Designing an antibody Fv against an MGS-like domain-containing protein

The target, an MGS-like domain-containing protein from candidate-phyla bacteria: MDKIKAKKRVLISVFDKMKILDLAKTLADLNWEIIATAGTAEILKKAGIKTIPIEKITGNPEAFDGRMKTISFQIESAILYDRQSPKHQKEAKKLGIRPIDMVICNLYPFEEITKEKNCSLDKAVDFIDIGGPTMLRAAAKNYKYVTVLLDPKDYQKLNKFLKSGKEIPQKIRLALAQRVFQKTGRYDKKISGYLKNVSRRFKI

The starting Fv, with each chain numbered sequentially: VH: EVQLLESGGGLVQPGGSLRLSCAASGFTVSSYIMTWVRQAPGKGLEWVSSIIEDDEFTYYADSVKGRFTISRDNSKNTLYLQMNSLRAEDTAVYYCAKESSAIPGFYYIDLWGRGTLVTVSS VL: DIQMTQSPSSLSASVGDRVTITCRASQSIIYYLNWYQQKPGKAPKLLIYAAFILGSGVPSRFSGSGSGTDFTLTISSLQPEDFATYYCQQQKNIPGTFGQGTKLEIK

Computed backbone of the complex, before any changes:
């Protein structure tokens, strides 16, 4: 018997902030709580979309020029626990963990940036993202309960589905999860290939 | 040929209204972030307004908020700026601009119109 | 809003000189900085985006550097067509604010 239904929660941390507005508006209109990183939160706020700053969830500020913002016990636990396990439900309650039902995050454009001849090694390293792949992979692992969006090409399709009022089918969440592992795998392969050639490119 | 052509500028008294038009050719305005940038005589560039994704997401500089309205008509491939309650400090050349992102997430203006002059004077 | 401060406001130089123009943001904009060139009576033109990437068709004598809050536009060997006003613009957040401009004049 459901007396009060807890709001669903989405975590949005996107590099390409100009493509998220329609989807975020739909989620807000459907009464989702939107947790956002600082840059994402700012554009959403200017569009009249309410957000929860991610530091309210992690208990820590963004730090080290954004290198630390989403890697946390609170975020990954909220993504990873098994919603149907009584043991996990008890642990989540004891730890004060509320679920994150959707993760929307992009990978940094490492391949595109490192193709530029003026891209120094220090710049290249700045485009090696850890937090984004971590949350994406956590959400994809828990595809049974968590919807994960990596690619802006999927935003319009999901937006249309959400507006229809139907729950997101597990089959769709699985397909989105597969795409995450495909894309993070390629991302890491490109980073590894770049690092292998560092001494030749920069004469180190 | 890919271009932007502004029109609708002119002389108007304080408190008056003008509607600027920007006709686009060679690309579809609805596929890009479209922006108005102005430049007062002898001064620098000032962002005025942008329209992002659907026509619902519009943004304005504080100096024009509540007085100016950006819109576009996709059937005419045209961007508009409705300017109401004009003030002397709104005197400027108004540029229509198209933004692009060759590398995802890094936006820039890659196409400017030649501008249209708006003069607000009694 | 993120404020952009350019330095110097104006600069005199000779053909062949190496020229640097700086831009400082009021808070970190990482690499979200663009440079534009504007000649008198003309609309601006993109030179550099993402702090260091040349726009299409831009001569290689132009380069950009910096990250975070401090950025530099460099012209390695000044040409007659380079006498113009230069603007930086941040695009980390809306509004995409411009610097006040740097006028580069013939000495």
């Amino acid at each position: 018997m459901d007396k009060i239904k807890a709001k669903k929660r989405v975590l949005i941390s996107v590099f390409d902030k100009m493509k998220i507005l329609d989807l975020a508006k739909t989620l807000a209109d459907l009464n989702w709580e939107i947790i956002a990183t600082a840059g994402t939160a700012e554009i959403l706020k200017k569009a009249g979309i309410k957000t929860i700053p991610i530091e309210k969830i992690t208990g820590n500020p963004e730090a080290f020029d954004g290198r630390m913002k989403t890697i946390s016990f609170q975020i990954e636990s909220a993504i990873l626990y098994d919603r149907q396990s009584p043991k996990h439900q008890k642990e989540a309650k004891k730890l004060g963990i509320r679920p994150i039902d959707m993760v929307i995050c992009n990978l940094y454009p490492f391949e595109e940036i490192t193709k530029e001849k003026n891209c120094s090694l220090d710049k290249a390293v700045d485009f090696i993202d850890i937090g984004g792949p971590t949350m994406l992979r956590a959400a994809a692992k828990n595809y049974k309960y968590v919807t994960v969006l990596l690619d802006p090409k999927d935003y319009q399709k999901l937006n249309k589905f959400l507006k229809s009022g139907k729950e997101i089918p597990q089959k769709i969440r699985l397909a989105l999860a597969q795409r995450v592992f495909q894309k993070t795998g390629r991302y890491d392969k490109k980073i590894s290939g770049y690092l292998k050639n560092v001494s030749r490119r920069f004469k180190i | 040929e890919v271009q932007l052509l502004e029109s609708g500028g002119g002389l108007v008294q304080p408190g008056g209204s003008l509607r600027l038009s920007c006709a686009a050719s060679g690309f579809t305005v609805s596929s890009y972030i479209m922006t108005w940038v102005r430049q007062a005589p002898g001064k620098g560039l000032e962002w005025v307004s942008s329209i992002i994704e659907d026509d619902e997401f519009t943004y304005y500089a504080d100096s024009v908020k509540g007085r100016f309205t950006i819109s576009r008509d996709n059937s005419k491939n045209t961007l508009y700026l409705q300017m109401n309650s004009l003030r002397a400090e709104d005197t400027a050349v108004y540029y229509c601009a198209k933004e692009s992102s060759a590398i995802p997430g890094f936006y820039y203006i890659d196409l400017w119109g030649r501008g249209t002059l708006v003069t607000v004077s009694s | 809003d993120i404020q952009m401060t350019q330095s110097p406001s104006s600069l005199s130089a000779s053909v062949g000189d190496r020229v640097t123009i700086t831009c400082r943001a009021s808070q970190s904009i990482i690499y979200y900085l663009n440079w534009y060139q504007q000649k008198p009576g003309k609309a601006p033109k993109l030179l550099i985006y993402a702090a260091f990437i040349l726009g299409s068709g831009v001569p290689s004598r132009f380069s950009g550097s910096g990250s975070g809050t401090d950025f530099t536009l460099t012209i390695s060997s000044l040409q007659p067509e380079d006498f113009a006003t230069y603007y930086c613009q941040q695009q980390k957040n809306i509004p995409g604010t411009f610097g006040q401009g740097t006028k580069l004049e013939i000495k």

All structures and binding effects described here are computed predictions, not laboratory measurements.

If heavy-chain Asp54Ser is introduced, what happens to binding?

Result: Predicted binding increases. Asp54, in CDR-H2, sits close to target Asp22, pairing two negative charges. Serine hydrogen-bonds to that residue instead, so a likely repulsion becomes an attraction. This candidate becomes the running best.

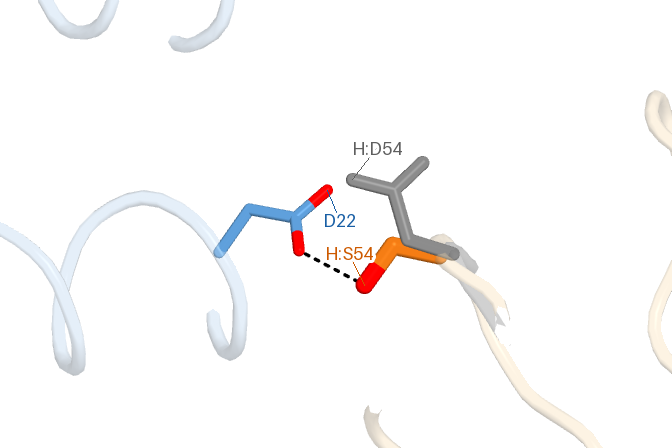
Heavy-chain Asp54Ser beside target Asp22, with the old side chain gray, the new one orange and the target blue. Dashes in these pictures mark polar contacts in a single prediction; the text follows the consensus of the predictions, so the two can differ.

Is light-chain Phe52Tyr with Ile53Leu a gain, a loss or neutral?

Result: A predicted loss. In CDR-L2, Phe52 packs against target Ile113, Asn118, Cys119 and Lys123. Tyrosine hydrogen-bonds to the Ile113 backbone but gives up the packing on that residue and a backbone hydrogen bond with Asn118. Leu53 touches target Glu116 as isoleucine did. The added hydroxyl may fit poorly, though neither mutation is tested alone. Both are dropped.

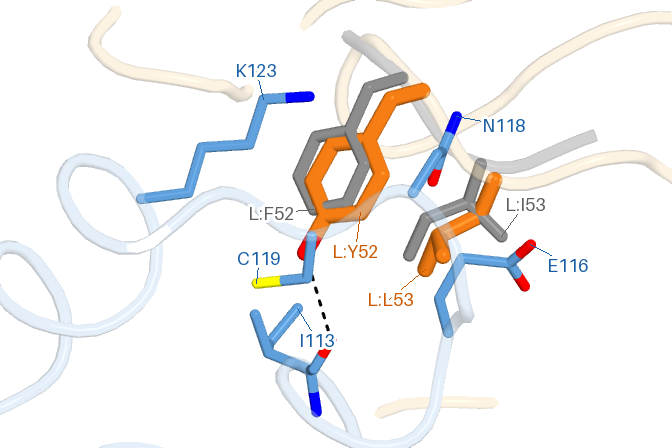
Light-chain Phe52Tyr and Ile53Leu with target Ile113, Glu116, Asn118, Cys119 and Lys123.

What would you expect from heavy-chain Phe57Asn with light-chain Tyr31Trp?

Result: Expect roughly unchanged binding. In CDR-H2, Phe57 lies against target Leu21, Asp22, Lys25 and Ala47, and asparagine trades this for a hydrogen bond to Asp22. In CDR-L1, Trp31 keeps tyrosine's packing on target Lys123 and Phe127 but loses its hydrogen bond to Asp126. The contacts do not fully explain why these losses cost so little. The running best stands.

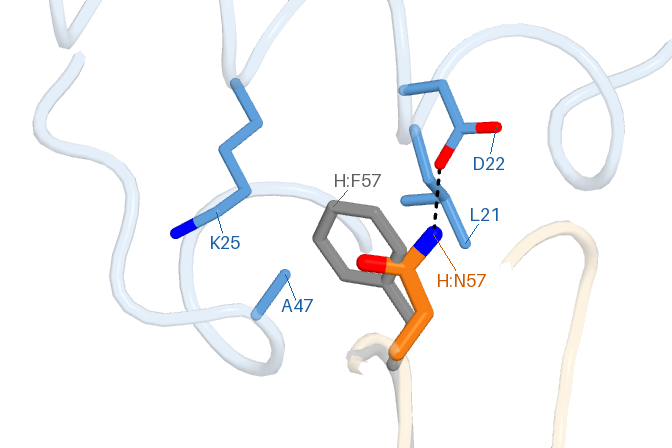
Heavy-chain Phe57Asn with target Leu21, Asp22, Lys25 and Ala47.

What happens to binding with heavy-chain Ser54Asp and Glu56Asp plus light-chain Tyr32Glu?

Result: Predicted binding falls sharply, and the complex can no longer be modelled reliably. Previously, Ser54 hydrogen-bonded to target Asp22, Glu56 formed a salt bridge with target Lys25, and Tyr32 rested on target Phe15. Restoring a negative charge, shortening the bridging side chain and replacing a ring with a carboxylate could each hurt. None is kept.

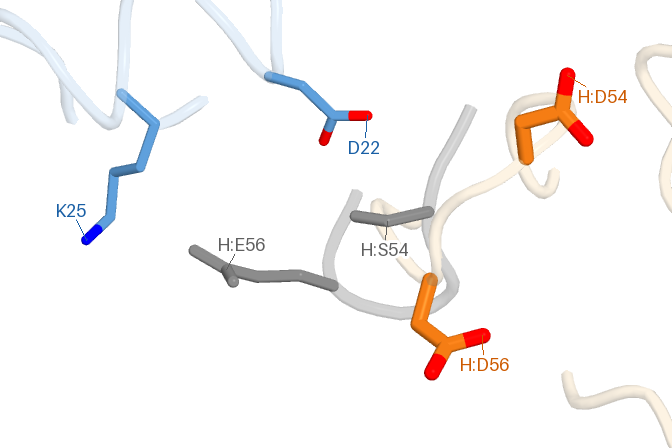
Heavy-chain Ser54Asp and Glu56Asp, laid onto the earlier design's pose, with target Asp22 and Lys25.

Gain, loss or neutral: how does heavy-chain Phe57Ala fare?

Result: A large predicted loss. Alanine only grazes target Leu21 and Asp22 and reaches neither Lys25 nor Ala47. This single mutation shows that the position matters. Asparagine may have been tolerated earlier because it offered a hydrogen bond in place of the ring, which alanine's side chain cannot. Phe57 stays.

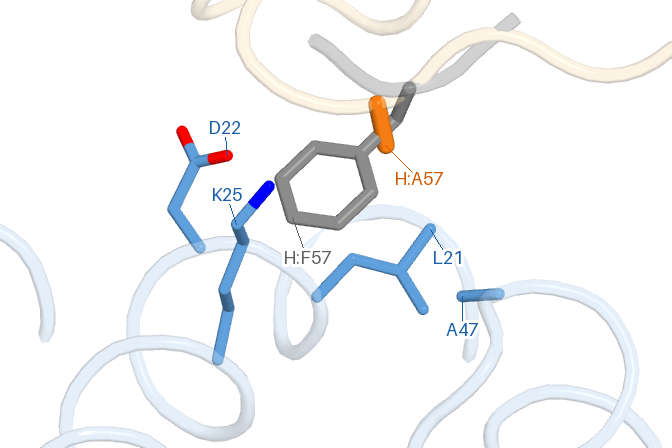
Heavy-chain Phe57Ala with target Leu21, Asp22, Lys25 and Ala47.

What should we expect from heavy-chain Tyr107Phe with light-chain Tyr32Asn and Phe52Leu?

Result: Expect much weaker binding. Without its hydroxyl, CDR-H3 residue 107 loses its hydrogen bond to target Asp16 and packs on Lys17 and Met18. Asn32 lets go of target Phe15, and Leu52 retains only target Cys119 from the phenylalanine's broad patch. New contacts elsewhere, mainly with target Lys17, apparently cannot make up for these losses. The candidate is discarded.

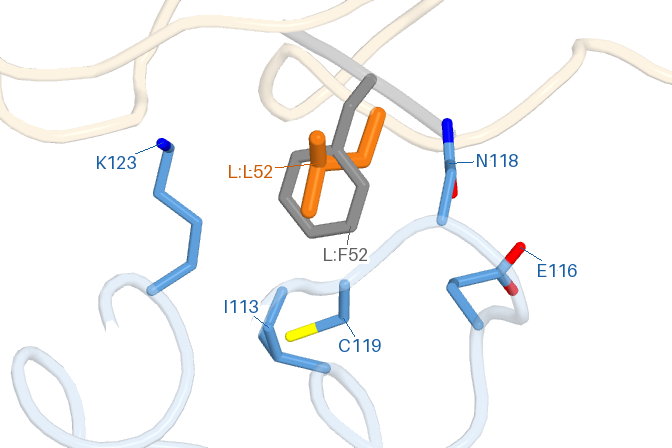
Light-chain Phe52Leu with target Ile113, Glu116, Asn118, Cys119 and Lys123.

Suppose heavy-chain Glu56Phe, Phe57Arg and Pro104Lys go in together. How does binding respond?

Result: Modelled binding decreases. Phe56 gives up the salt bridge to target Lys25 and finds no lasting partner. Arg57 still packs on target Leu21 and Lys25 but brings a positive charge next to that lysine. In CDR-H3, residue 104 shifts from target Glu112 to Phe15 and Asp16. Heavy-chain Glu53 also loses its hydrogen bonds to the target backbone, suggesting that CDR-H2 sits less well. The running best is retained.

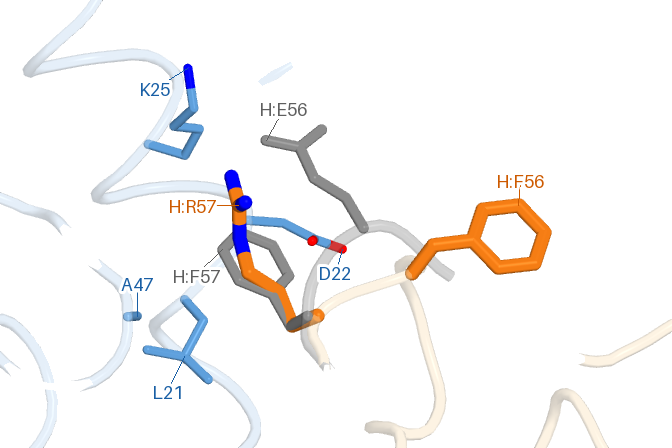
Heavy-chain Phe57Arg and Glu56Phe with target Leu21, Asp22, Lys25 and Ala47.

Would you label light-chain Asn93Asp with Gly96Trp a gain, a loss or neutral?

Result: A predicted gain. In CDR-L3, Gly96 had no consistent target contact, whereas tryptophan packs on target Met18. Asp93 loses asparagine's hydrogen bond to target Glu42 and hardly meets it, while light-chain Ile94 gains packing on target Lys46. Covering the hydrophobic methionine is a plausible reason, but the two mutations are not separated. Both enter the running best.

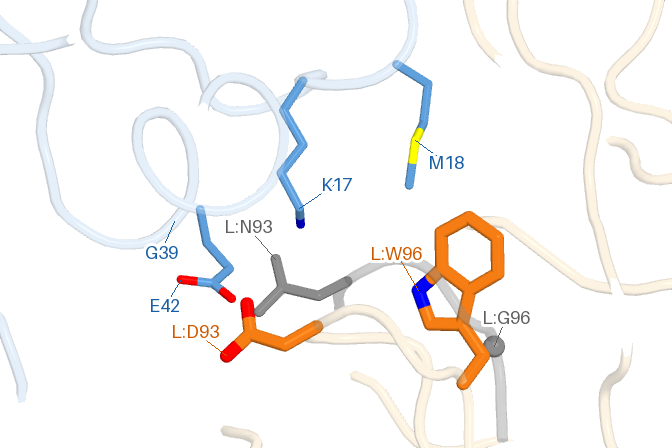
Light-chain Asn93Asp and Gly96Trp with target Lys17, Met18, Gly39 and Glu42.

What would you expect if heavy-chain Pro104Ile and Tyr107His were combined with light-chain Tyr31Asp?

Result: Expect far weaker binding, with no dependable model of the complex. Pro104 had packed on target Glu112, Tyr107 on Asp16 and Met18, and Tyr31 on Lys123, Asp126 and Phe127. Losing proline may loosen CDR-H3, histidine may not reach as far as tyrosine, and Asp31 could repel target Asp126. These remain guesses, and the mutations are set aside.

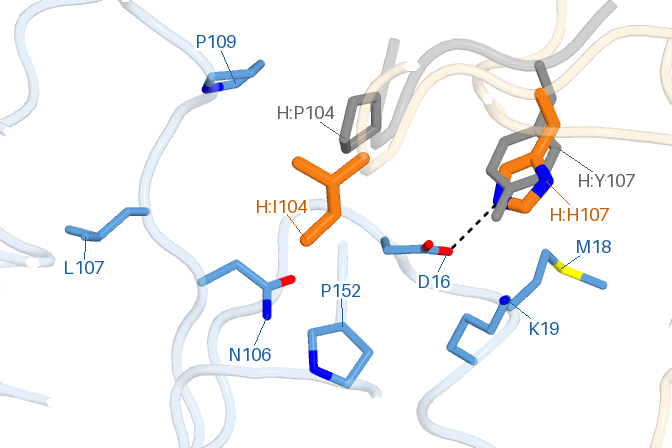
Heavy-chain Pro104Ile and Tyr107His with target residues including Asp16, Met18 and Pro109.

If heavy-chain Tyr59Trp and Tyr107Phe are introduced, what happens to binding?

Result: Predicted binding decreases. In CDR-H2, Tyr59 packs on target Leu21, Ile43, Lys46 and Ala47 and hydrogen-bonds to the Ile43 backbone. Tryptophan exchanges Ile43 for Met18 and bonds to the Lys46 backbone instead. Its bulk may disturb heavy-chain Ile52 and Glu53, which both lose contacts. Phe107 again forfeits the hydrogen bond to target Asp16. Both tyrosines stay.

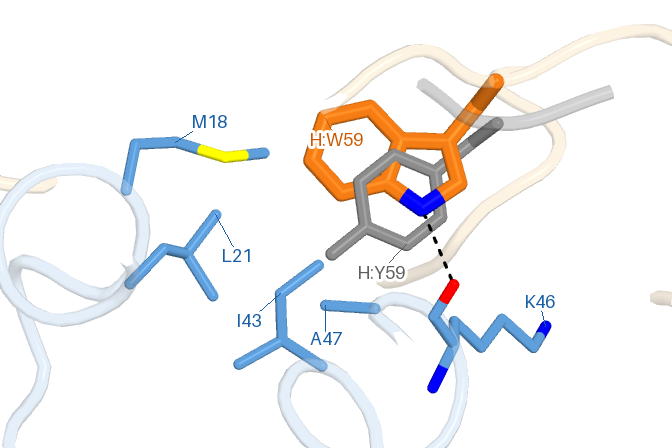
Heavy-chain Tyr59Trp with target Met18, Leu21, Ile43, Lys46 and Ala47.

Is the combination of heavy-chain Glu53Val and Ser54Ala with light-chain Asp93Glu a gain, a loss or neutral?

Result: A large predicted loss. Glu53 hydrogen-bonded to the backbone of target Leu21 and Asp22, and Ser54 to Asp22. Valine and alanine side chains cannot form such bonds, and both lose steady contact. The longer Glu93 presses against the similarly charged target Glu42. Losing the polar grip of CDR-H2 is a likely cause, though it is not isolated. Nothing carries forward.

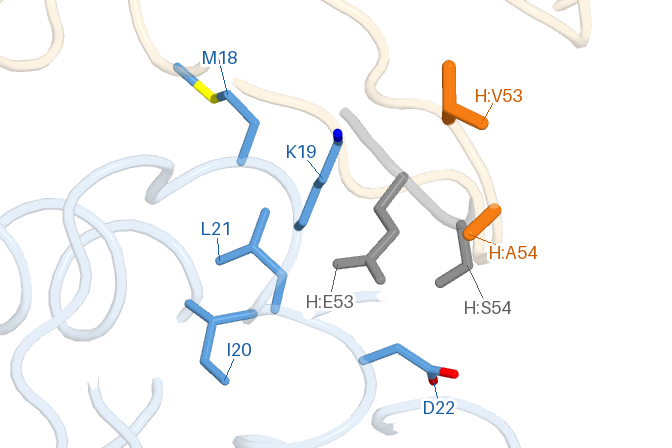
Heavy-chain Glu53Val and Ser54Ala with target Met18, Lys19, Ile20, Leu21 and Asp22.

What would you expect from heavy-chain Gly105Lys?

Result: Expect much weaker binding. Gly105, in CDR-H3, just brushes target Phe15 and Asp16. Lysine packs on Phe15 and Pro109, and some neighbours find new contacts, but heavy-chain Phe106 loses Phe15 and heavy-chain Tyr107 loses its packing on Asp16. The loop may need glycine's small size or backbone freedom to seat these rings. Gly105 remains.

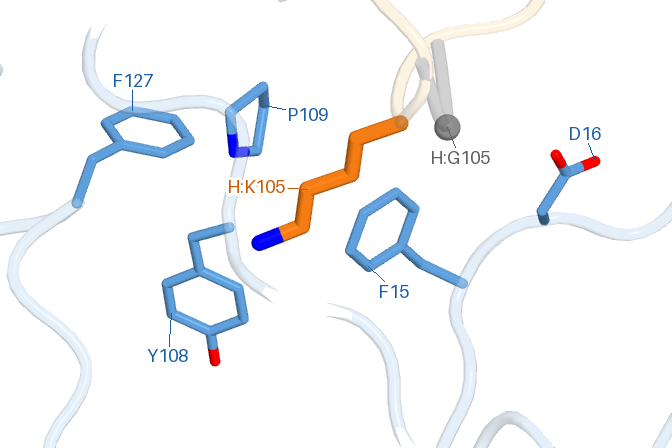
Heavy-chain Gly105Lys with target Phe15, Asp16, Tyr108, Pro109 and Phe127.

How does binding respond to light-chain Ile53Ser, Ile94Phe and Pro95Gln?

Result: Predicted binding stays about the same. Ser53 still touches target Glu116, and Gln95 loses proline's faint contact with target Lys46. Phe94 extends the packing from target Ile43 and Lys46 to Met18 and Leu21, but loses a backbone hydrogen bond with Lys46. Heavy-chain Tyr59 meanwhile lets go of Ile43 and Lys46, so the two rings may compete for one surface. The running best is unchanged.

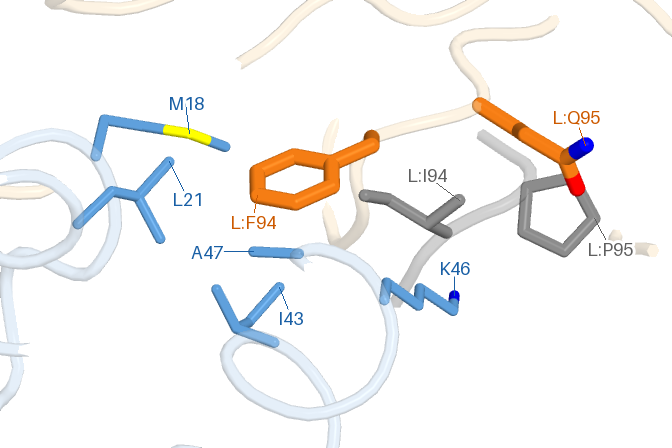
Light-chain Ile94Phe and Pro95Gln with target Met18, Leu21, Ile43, Lys46 and Ala47.

Gain, loss or neutral: where does heavy-chain Glu53Gln with light-chain Lys92Asn fall?

Result: Neutral, as modelled. Gln53 keeps the hydrogen bonds to the backbone of target Leu21 and Asp22, adds one to that of Lys19 and removes a like-charge pairing with Asp22. The contacts do not explain why this brings no gain. In CDR-L3, Asn92 preserves a backbone hydrogen bond with target Lys17. The pair is not adopted.

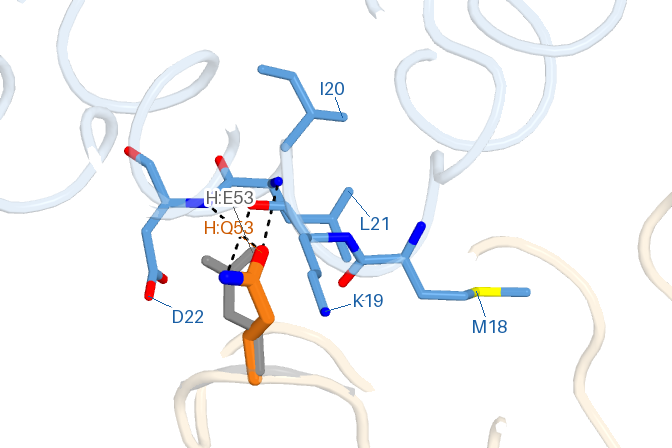
Heavy-chain Glu53Gln with target Met18, Lys19, Ile20, Leu21 and Asp22.

What would you expect from light-chain Ile29Val, Tyr32Phe and Lys92Asn?

Result: Expect stronger binding. In CDR-L1, Phe32 packs on target Phe15, which tyrosine only skimmed in the running best, while residue 29 has no stable target contact before or after. Asn92 keeps the backbone bond with target Lys17. Light-chain Asp93 gains a salt bridge to target Lys46, despite nearing Glu42. Closer aromatic packing may help, but no mutation can be credited alone. All three are kept.

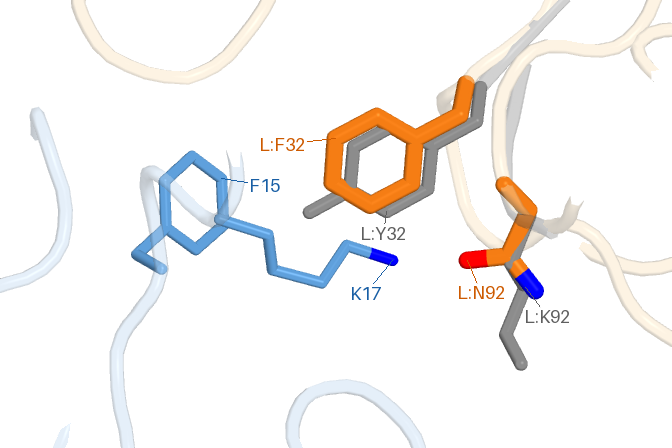
Light-chain Lys92Asn and Tyr32Phe with target Phe15 and Lys17.

The best design overall carries heavy-chain Asp54Ser and light-chain Ile29Val, Tyr32Phe, Lys92Asn, Asn93Asp and Gly96Trp. It is predicted to bind far better than the start, with a confidently modelled interface.

Its sequence: VH: EVQLLESGGGLVQPGGSLRLSCAASGFTVSSYIMTWVRQAPGKGLEWVSSIIESDEFTYYADSVKGRFTISRDNSKNTLYLQMNSLRAEDTAVYYCAKESSAIPGFYYIDLWGRGTLVTVSS VL: DIQMTQSPSSLSASVGDRVTITCRASQSVIYFLNWYQQKPGKAPKLLIYAAFILGSGVPSRFSGSGSGTDFTLTISSLQPEDFATYYCQQQNDIPWTFGQGTKLEIK

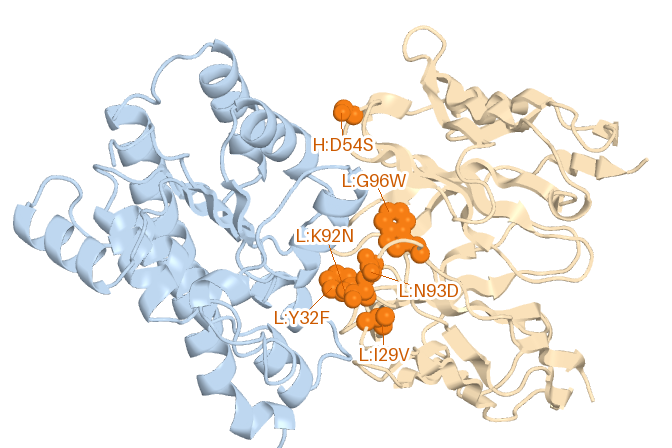
The whole final complex, with the target pale blue, the binder pale orange and side chains that differ from the start as orange spheres.

What does this target want from a binder? Around target Leu21 and Asp22, the predictions favor a hydrogen-bonding glutamate or glutamine at heavy-chain 53 and a small, neutral donor such as serine at 54. Heavy-chain Phe57 and Tyr59 cover the neighbouring helical surface, with light-chain Ile94 on target Ile43 and Lys46, and light-chain Asp93 pairing with that lysine.

They also favor hydrophobic cover for target Met18, from heavy-chain Ile33, Ile52 and Tyr107 and light-chain Trp96, with the Tyr107 hydroxyl bonding to target Asp16. Heavy-chain Phe106 and light-chain Phe32 meet target Phe15. Heavy-chain Ile103 and light-chain Phe52 pack on target Ile113, and light-chain Tyr31 holds target Asp126 and Phe127.

The clearest things to avoid, each tested alone, are aspartate at heavy-chain 54, alanine at heavy-chain 57 and lysine in place of heavy-chain Gly105. Combined mutations also argue, less directly, against replacing heavy-chain Tyr107 or light-chain Phe52, or stripping the polar side chains from heavy-chain 53 and 54. Extra contacts do not reliably improve predicted binding when neighbouring residues lose theirs.